Binder design against a Microbacterium DUF3168 domain-containing protein

The starting design is an 87-residue minibinder that rests mainly its second helix and fifth strand against strands and loops of the target, a DUF3168 domain-containing protein from Microbacterium.

Target sequence: MSSSRERLAALIEPMLPEAWRGRIEKYTVRNIGTLSQPAVFIDYTTMSHEQMPAGALIDGHEIALVSHLTDYAKAEDDLDPTARTLVRGLDTSVEVAWSRAEKRGVGDYLAWIITVQLISTEEQE

Starting binder: SPVVFYFEDADEAAEKVKEIIEYAAERRRSVVAVVAPGKVEIHVGPELDRPEEVFELPVLDRDKAYIGAVVGFAAKKQGLPQEVVDA

Co-folded model of the target and the binder:
């Protein structure tokens, strides 16, 4: 049985460049510390039954794409194509939707924060 | 009369849903998903209460909530008026 965060991580991994696949965190991280590589953080944030049939939910997540580079120009070159490719990949899936991507600081690093919804059902085991 | 589709699994049904919703979006239609025993019906029309076409997707009962949710999700992503109901 896979949790929604595990299913989302598995879905997005092939949509990420290889350099970004080395650290995908599926659970909330209190302090990201010092990064030596690009990192992806998945946070499960909401649960909704808006306009869903009985037995289905929408599981809301935030995906943080965090560049380890501290030079902002280099960080943006690392981040922006990665974020763009990811949201285009999400557009191809029937079970996910993204609604917002915001550029934001996370600790000392630049990040894209992407709000993503995933369909969950009791019968997806 | 409904147009009936047949599938080997829920993934094939979900891909057909995508095609049907794209068809509806091109025509700026409203979409109602009716989740029923053994199937999901996709009702396409000018308004939510005026279906003109019905597409029937036979699916196992264990898959019908998922497929119904996919119809609603896909229609919403296209900005179409949409509703999902249990029959």
């Amino acid at each position: 049985m896979s949790s929604s965060r595990e299913r989302l991580a598995a879905l997005i991994e092939p949509m990420l460049p290889e350099a970004w696949r080395g650290r995908i965190e599926k659970y909330t991280v209190r302090n990201i510390g010092t990064l030596s590589q690009p990192a992806v953080f998945i946070d499960y944030t909401t649960m909704s039954h808006e306009q869903m049939p009985a037995g289905a939910l929408i599981d809301g997540h935030e995906i943080a794409l965090v560049s380890h580079l501290t030079d902002y120009a280099k960080a943006e070159d690392d981040l922006d194509p990665t974020a763009r490719t990811l949201v285009r990949g999400l557009d191809t899936s029937v079970e996910v939707a993204w609604s917002r991507a915001e550029k934001r600081g996370v600790g000392d690093y630049l990040a894209w924060i992407i709000t993503v919804q995933l369909i969950s059902t009791e019968e997806q085991e | 009369s409904p147009v009936v589709f047949y599938f080997e699994d829920a993934d094939e049904a979900a891909e057909k849903v995508k095609e049907i919703i794209e068809y509806a979006a091109e025509r700026r239609r409203s979409v109602v998903a009716v989740v029923a025993p053994g199937k999901v019906e996709i009702h396409v029309g000018p308004e939510l209460d005026r279906p003109e076409e019905v597409f029937e997707l036979p699916v196992l009962d264990r898959d019908k909530a998922y497929i119904g949710a996919v119809v609603g999700f896909a229609a919403k992503k296209q900005g179409l008026p949409q509703e999902v109901v249990d029959a």

Along binder helix 2, Y66, A69, V70 and F73 surround target I119, while K77 hydrogen bonds to the target backbone. Binder V35, V84 and D86 gather around target P53, and binder K18 leans on target V94. All structures and binding effects here are predictions, and experiments might show something different.

1. The first round makes the replacement R62E in helix 2, where the arginine has no lasting contact with the target. Predicted binding is much weaker, and the model cannot place the binder reliably. Reversing the charge near acidic target residues may be unfavorable, though no contact demonstrates this.

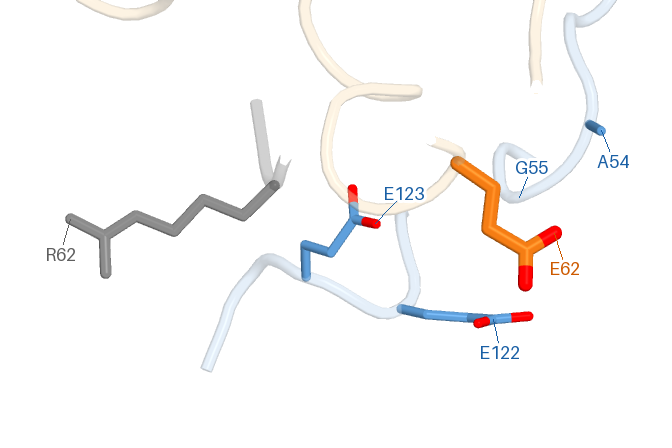
R62E overlaid on the earlier pose, with the old side chain gray, the new one orange, and target A54, G55, E122 and E123 blue. These views use one predicted model apiece and draw its polar contacts as dashes; only those that persist from model to model count as bonds in the text.

2. D61L, Y66F and F73V all alter helix 2. D61 has no steady partner, Y66 touches target I119 and T121, and F73 covers target E95, V96, A97, Q117 and I119. Computed binding goes down sharply, and no dependable pose emerges. Shrinking the well-connected F73 is a plausible cause, but the three effects cannot be separated.

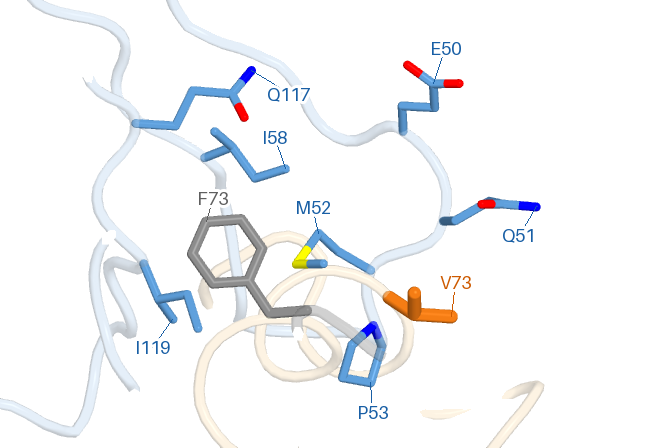
F73V overlaid on the earlier pose, near target M52, I58, Q117 and I119.

3. K77L and D86V replace a lysine that hydrogen bonds to the backbone of target S93 and V96, and an aspartate that does the same at target A54. Together they are expected to hurt badly. The binder has no settled position, perhaps because neither hydrocarbon side chain can supply those bonds.

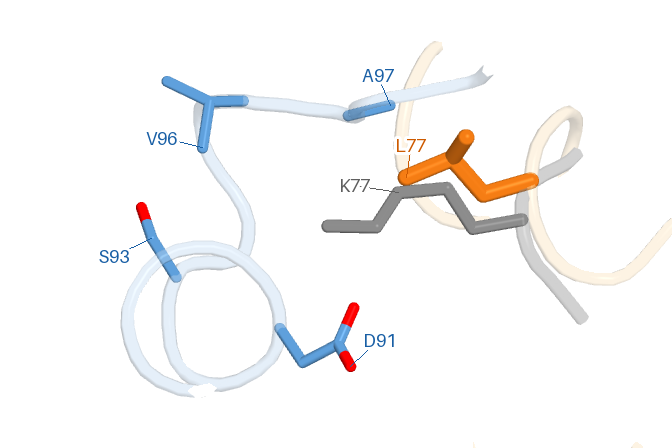
K77L beside target D91, S93, V96 and A97.

4. R62M puts an uncharged, flexible side chain in place of the arginine, which lacks a steady target contact. Predicted binding is greatly reduced, leaving the pose uncertain. Since both methionine and glutamate fare poorly, the positive charge itself may matter.

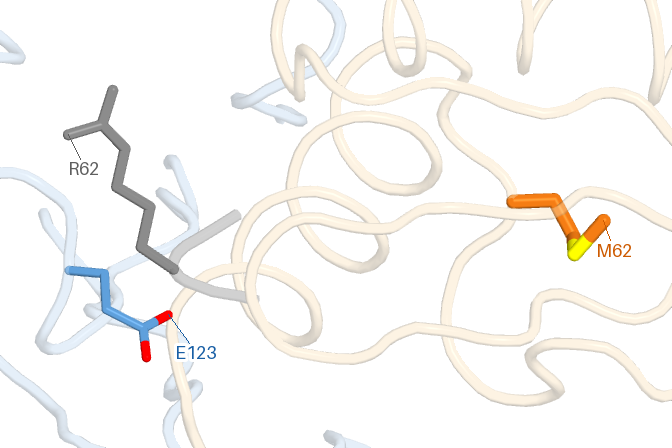
R62M overlaid on the earlier pose, near target E123.

5. Q82Y, in strand 5, replaces a glutamine that hydrogen bonds to target Q51. Predicted affinity increases, and this variant becomes the current lead. The tyrosine lies against Q51, and new hydrogen bonds join the backbone of binder V84 to Q51 and binder K76 to target Q117. Binder F73 also reaches target I58, while Y66 loses target I119. The ring's broad face probably helps seat the strand.

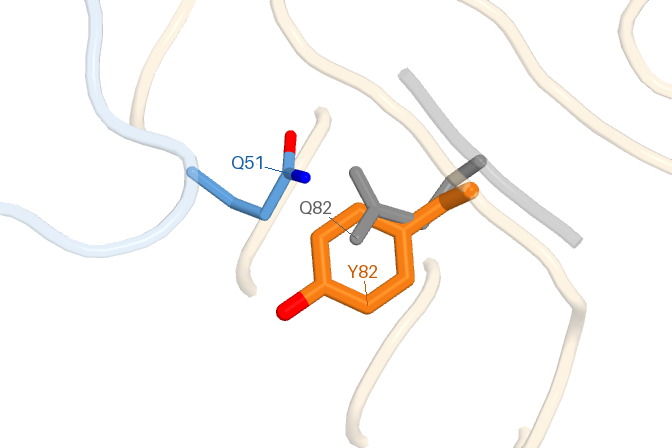
Q82Y next to target Q51.

6. K18H in helix 1 comes with E83N in strand 5. In the current lead, these residues only graze target T92 and Q51, respectively. Computed binding goes far down. H18 meets target V94 and binder Y82 gains hydrogen bonds to Q51, but the bonds from binder K76 and V84 disappear, which may outweigh the gains.

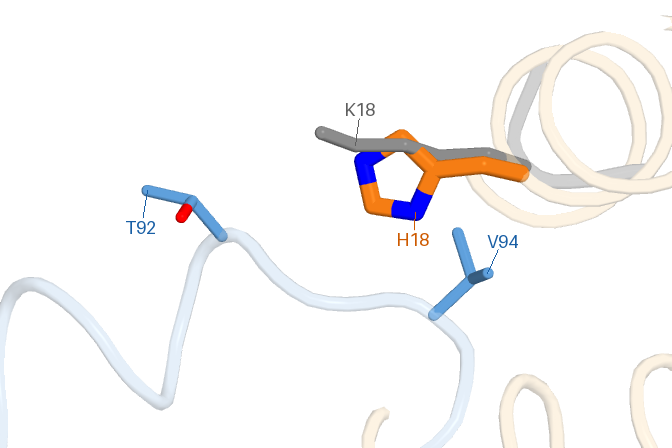
K18H with target T92 and V94.

7. This round combines P58N in strand 4 with F73L and A74I in helix 2. Only F73 has steady contacts, spanning target I58, E95 to A97 and Q117 to I119. Predicted binding is improved, and all three are carried forward. L73 keeps E95 to A97 and I119, I74 reaches target V94, and N58 makes no lasting contact. Binder A14 gains V94, and Y66 and V70 gain I119, although K76 loses its bond to Q117. The helix may settle more evenly, but no single replacement can take the credit.

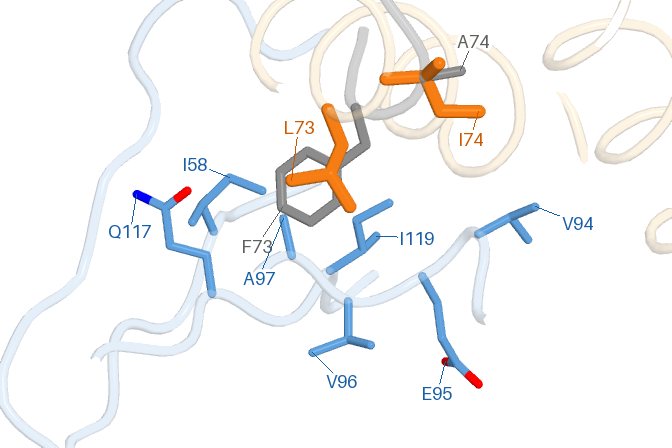
F73L and A74I among target V94, E95, V96, A97 and I119.

8. V70F, G72V and D86N come next. V70 rests on target I119, G72 skims target M52, and D86 holds target P53 and A54. Predicted binding is weaker. F70 adds target V94, V72 presses on M52, and N86 keeps the hydrogen bond to A54. However, binder A69, L73 and I74 lose target M52, E95 and V94, respectively, suggesting that the added bulk displaces neighbors.

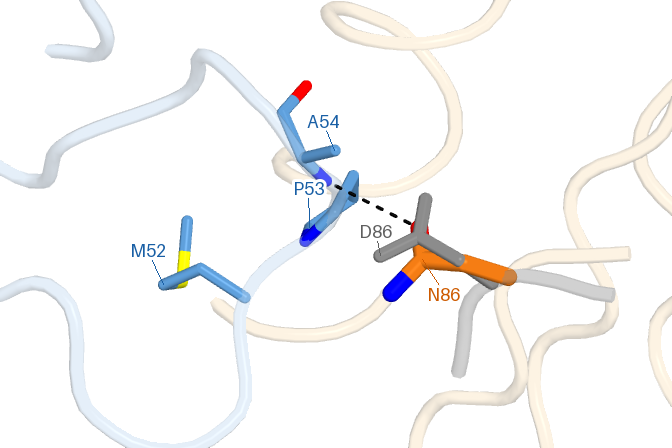
D86N beside target M52, P53 and A54.

9. L73Y replaces the leucine lying across target E95, V96, A97 and I119. Predicted affinity decreases steeply, with no trustworthy placement of the binder. Phenylalanine fits here in earlier designs, so the difficulty may be burying a hydroxyl, or accommodating a ring after the changes of round 7.

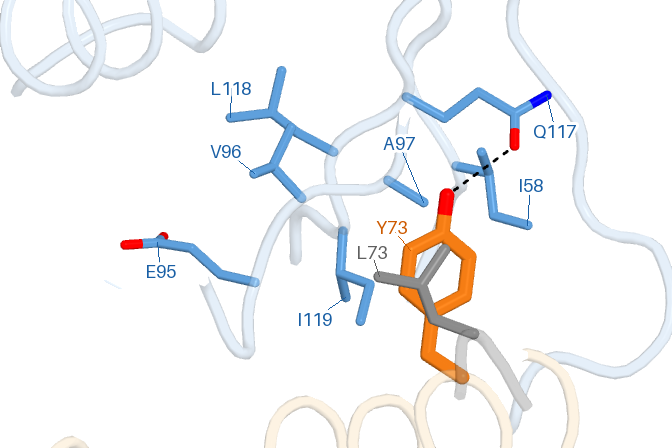
L73Y among target I58, V96, A97, Q117 and I119.

10. I74L, K76Q and Y82Q are made together. I74 sits against target V94, K76 brushes target Q117, and Y82 lies on target Q51. The set is expected to hurt considerably. All three new side chains make only glancing contact. Giving up the tyrosine that helps in round 5 likely accounts for part of the loss.

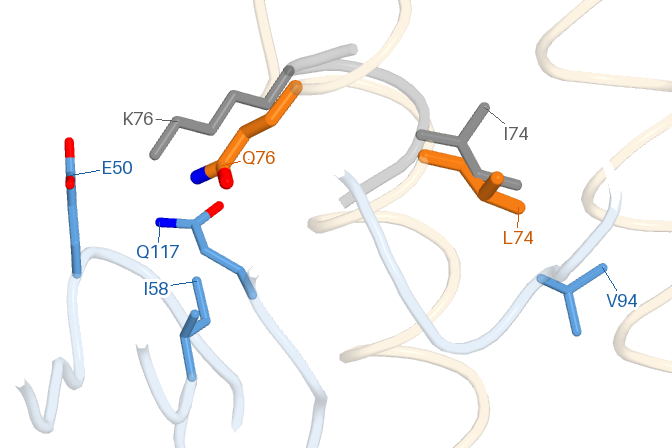
K76Q and I74L with target E50, I58, V94 and Q117.

11. E15F changes a helix 1 residue at the fringe of target V94, and V70I enlarges a valine touching target I119. Computed binding goes down. F15 finds no steady partner, while I70 keeps I119 and adds target E95. Binder A14 loses V94 and Y66 loses I119, so, as in round 8, a larger residue at 70 may disturb nearby packing.

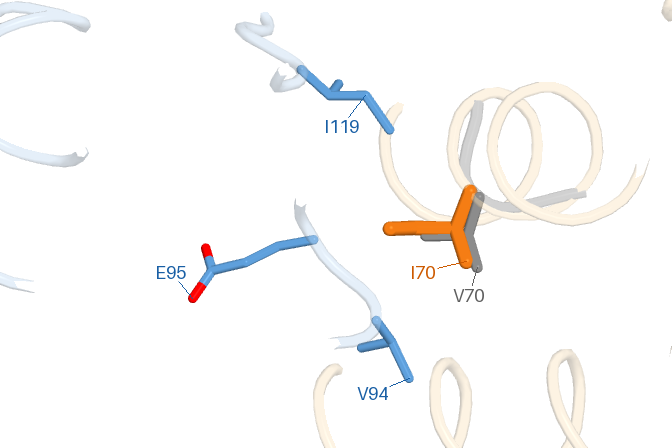
V70I near target V94, E95 and I119.

12. G68I adds a branched side chain to helix 2 where glycine just reaches target P53. Predicted binding is far weaker, and the model settles on no clear arrangement. There is probably too little room for isoleucine, whether against the target loop or within the binder.

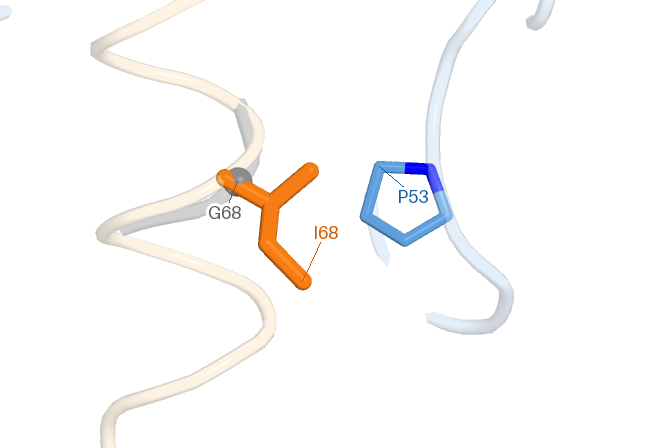
G68I beside target P53.

13. K77Q shortens and neutralizes a lysine that, in the current lead, rests on target A97. The result is a large decrease in predicted affinity. Glutamine still touches A97, so the contacts do not explain it. Lysine's charge and reach may suit the nearby backbone carbonyls.

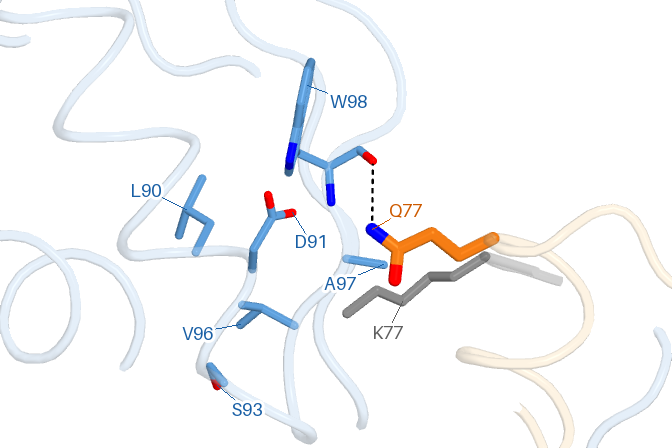
K77Q with target D91, S93, V96, A97 and W98.

14. V35A trims a strand 2 residue that sits against target P53. Predicted binding is essentially unchanged, and the current lead keeps its valine. Alanine scarcely reaches the proline, suggesting that this contact contributes little.

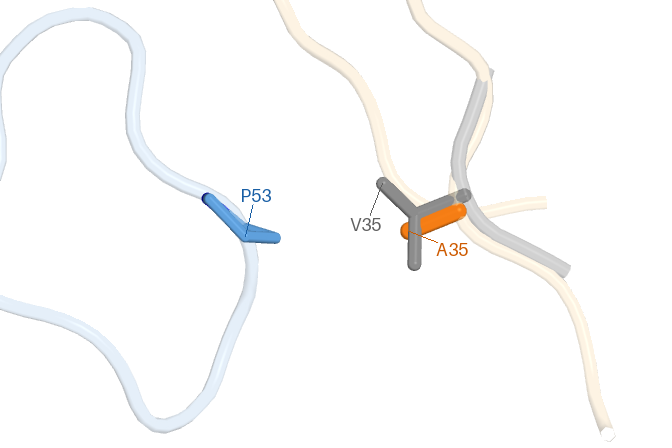
V35A next to target P53.

15. L73V, Y82K and D86L alter the binder's contacts with the target's V96 and I119 patch, Q51, and the P53 loop, respectively. Computed binding goes down heavily, and the binder's position becomes uncertain. Losing leucine's reach, the aromatic ring and the hydrogen bond to target A54 could each contribute.

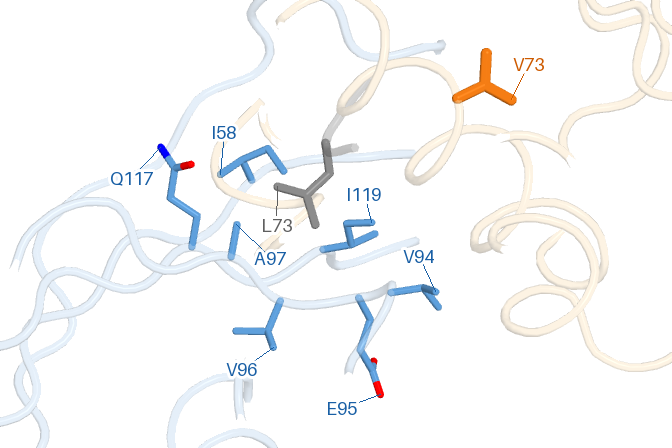
L73V overlaid on the earlier pose, near target E95, V96, A97 and I119.

16. I74E and K76Q replace the isoleucine on target V94 and the lysine that lightly touches target Q117. Predicted binding is stronger, and both join the current lead. Q76 hydrogen bonds to Q117, E74 only skims target S93 and V94, and binder V70 picks up V94. The pairing of two amides may explain the gain, but K76Q is also present in round 10 without that bond, so its effect seems to depend on the surrounding residues.

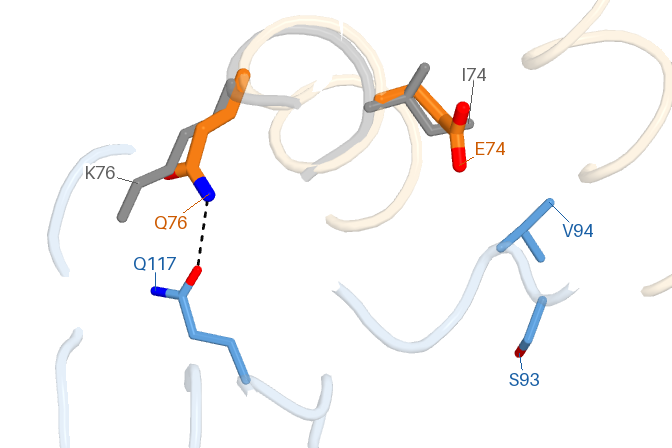
I74E and K76Q with target S93, V94 and Q117.

17. E15K, A65R and A69R introduce long, positive side chains. E15 grazes target V94, A65 lies just off target P53 to A56 and T121, and A69 nestles against target M52 and I119. Predicted binding is severely reduced, with no reliable pose. Arginine probably crowds the spaces the alanines occupy, though the added charge could also matter.

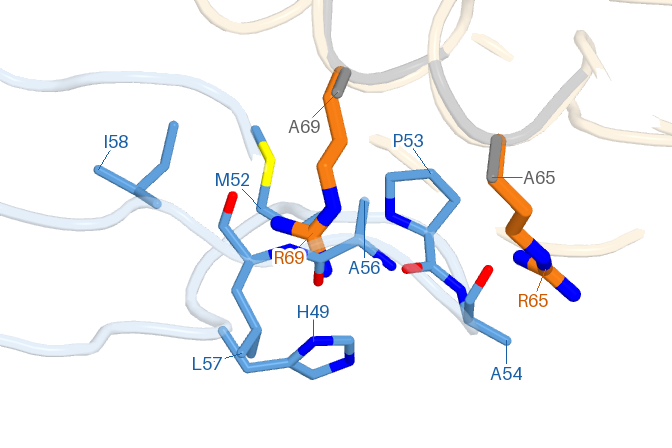
A69R and A65R overlaid on the earlier pose, near target M52, P53, A54 and I58.

18. L73V and Y82W change the leucine spanning target E95 to A97 and I119, and the tyrosine on target Q51. Predicted affinity decreases. W82 keeps Q51 and adds target M52, but V73 retains only I119. Binder Q76 loses its hydrogen bond, and A69 and V70 lose target M52 and V94, respectively. Valine seems too short for this patch, although tryptophan may share the blame.

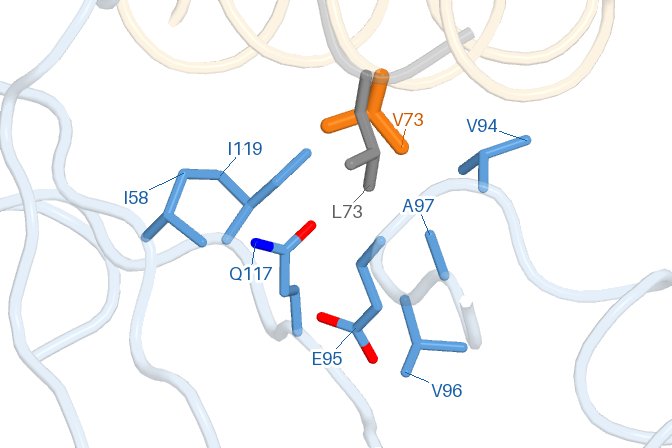
L73V among target E95, V96, A97, Q117 and I119.

19. L73S and Q76F replace that same leucine and the glutamine bonded to target Q117. The pair is expected to hurt greatly, and no convincing complex forms in the model. Serine likely leaves the hydrophobic patch poorly covered, and phenylalanine cannot reproduce the amide's hydrogen bond.

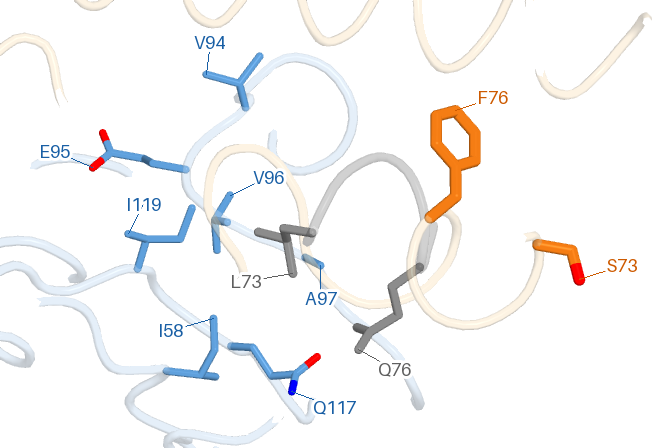
L73S and Q76F overlaid on the earlier pose, near target V96, A97, Q117 and I119.

The best design overall comes from round 16 and differs from the start by P58N, F73L, A74E, K76Q and Q82Y. Its predicted binding is much stronger than the starting design's, and its interface is modelled with confidence.

Final binder: SPVVFYFEDADEAAEKVKEIIEYAAERRRSVVAVVAPGKVEIHVGPELDRPEEVFELNVLDRDKAYIGAVVGLEAQKQGLPYEVVDA

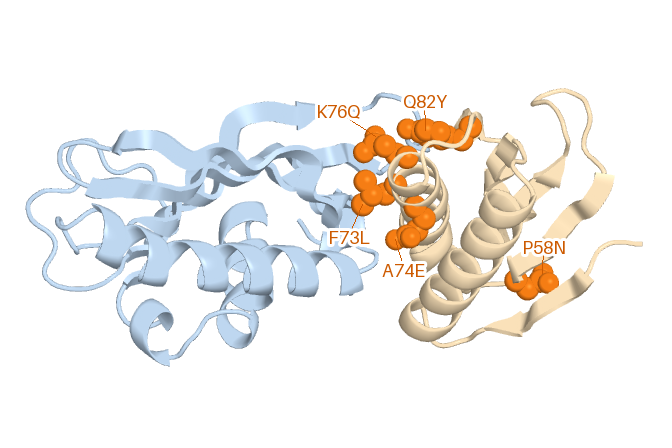
The whole final complex, with the target pale blue, the binder pale orange and the side chains that differ from the start as orange spheres.

The predictions favor a binder whose helix fits closely over target V94 to A97 and I119. Leucine at binder position 73 suits the center of this patch, supported by Y66, A69 and V70, with A14 and K18 against target V94. Around that core, the favored polar residues are glutamine at 76, bonded to target Q117 and accompanied by glutamate at 74, and lysine at 77, bonded to the backbone of target S93 and V96. Arginine is preferred at 62, where it touches target E123 in the final model.

Along the target loop from Q51 to A54, the predictions favor tyrosine at binder position 82, with hydrogen bonds from the backbone of V84 and from D86, while position 35 tolerates alanine. They disfavor tyrosine at 73, bulk at 68 and removal of the positive charge at 62 or 77. Small residues at 73 and larger ones at 65, 69, 70 or 72 also look best avoided, although that evidence comes only from combined replacements.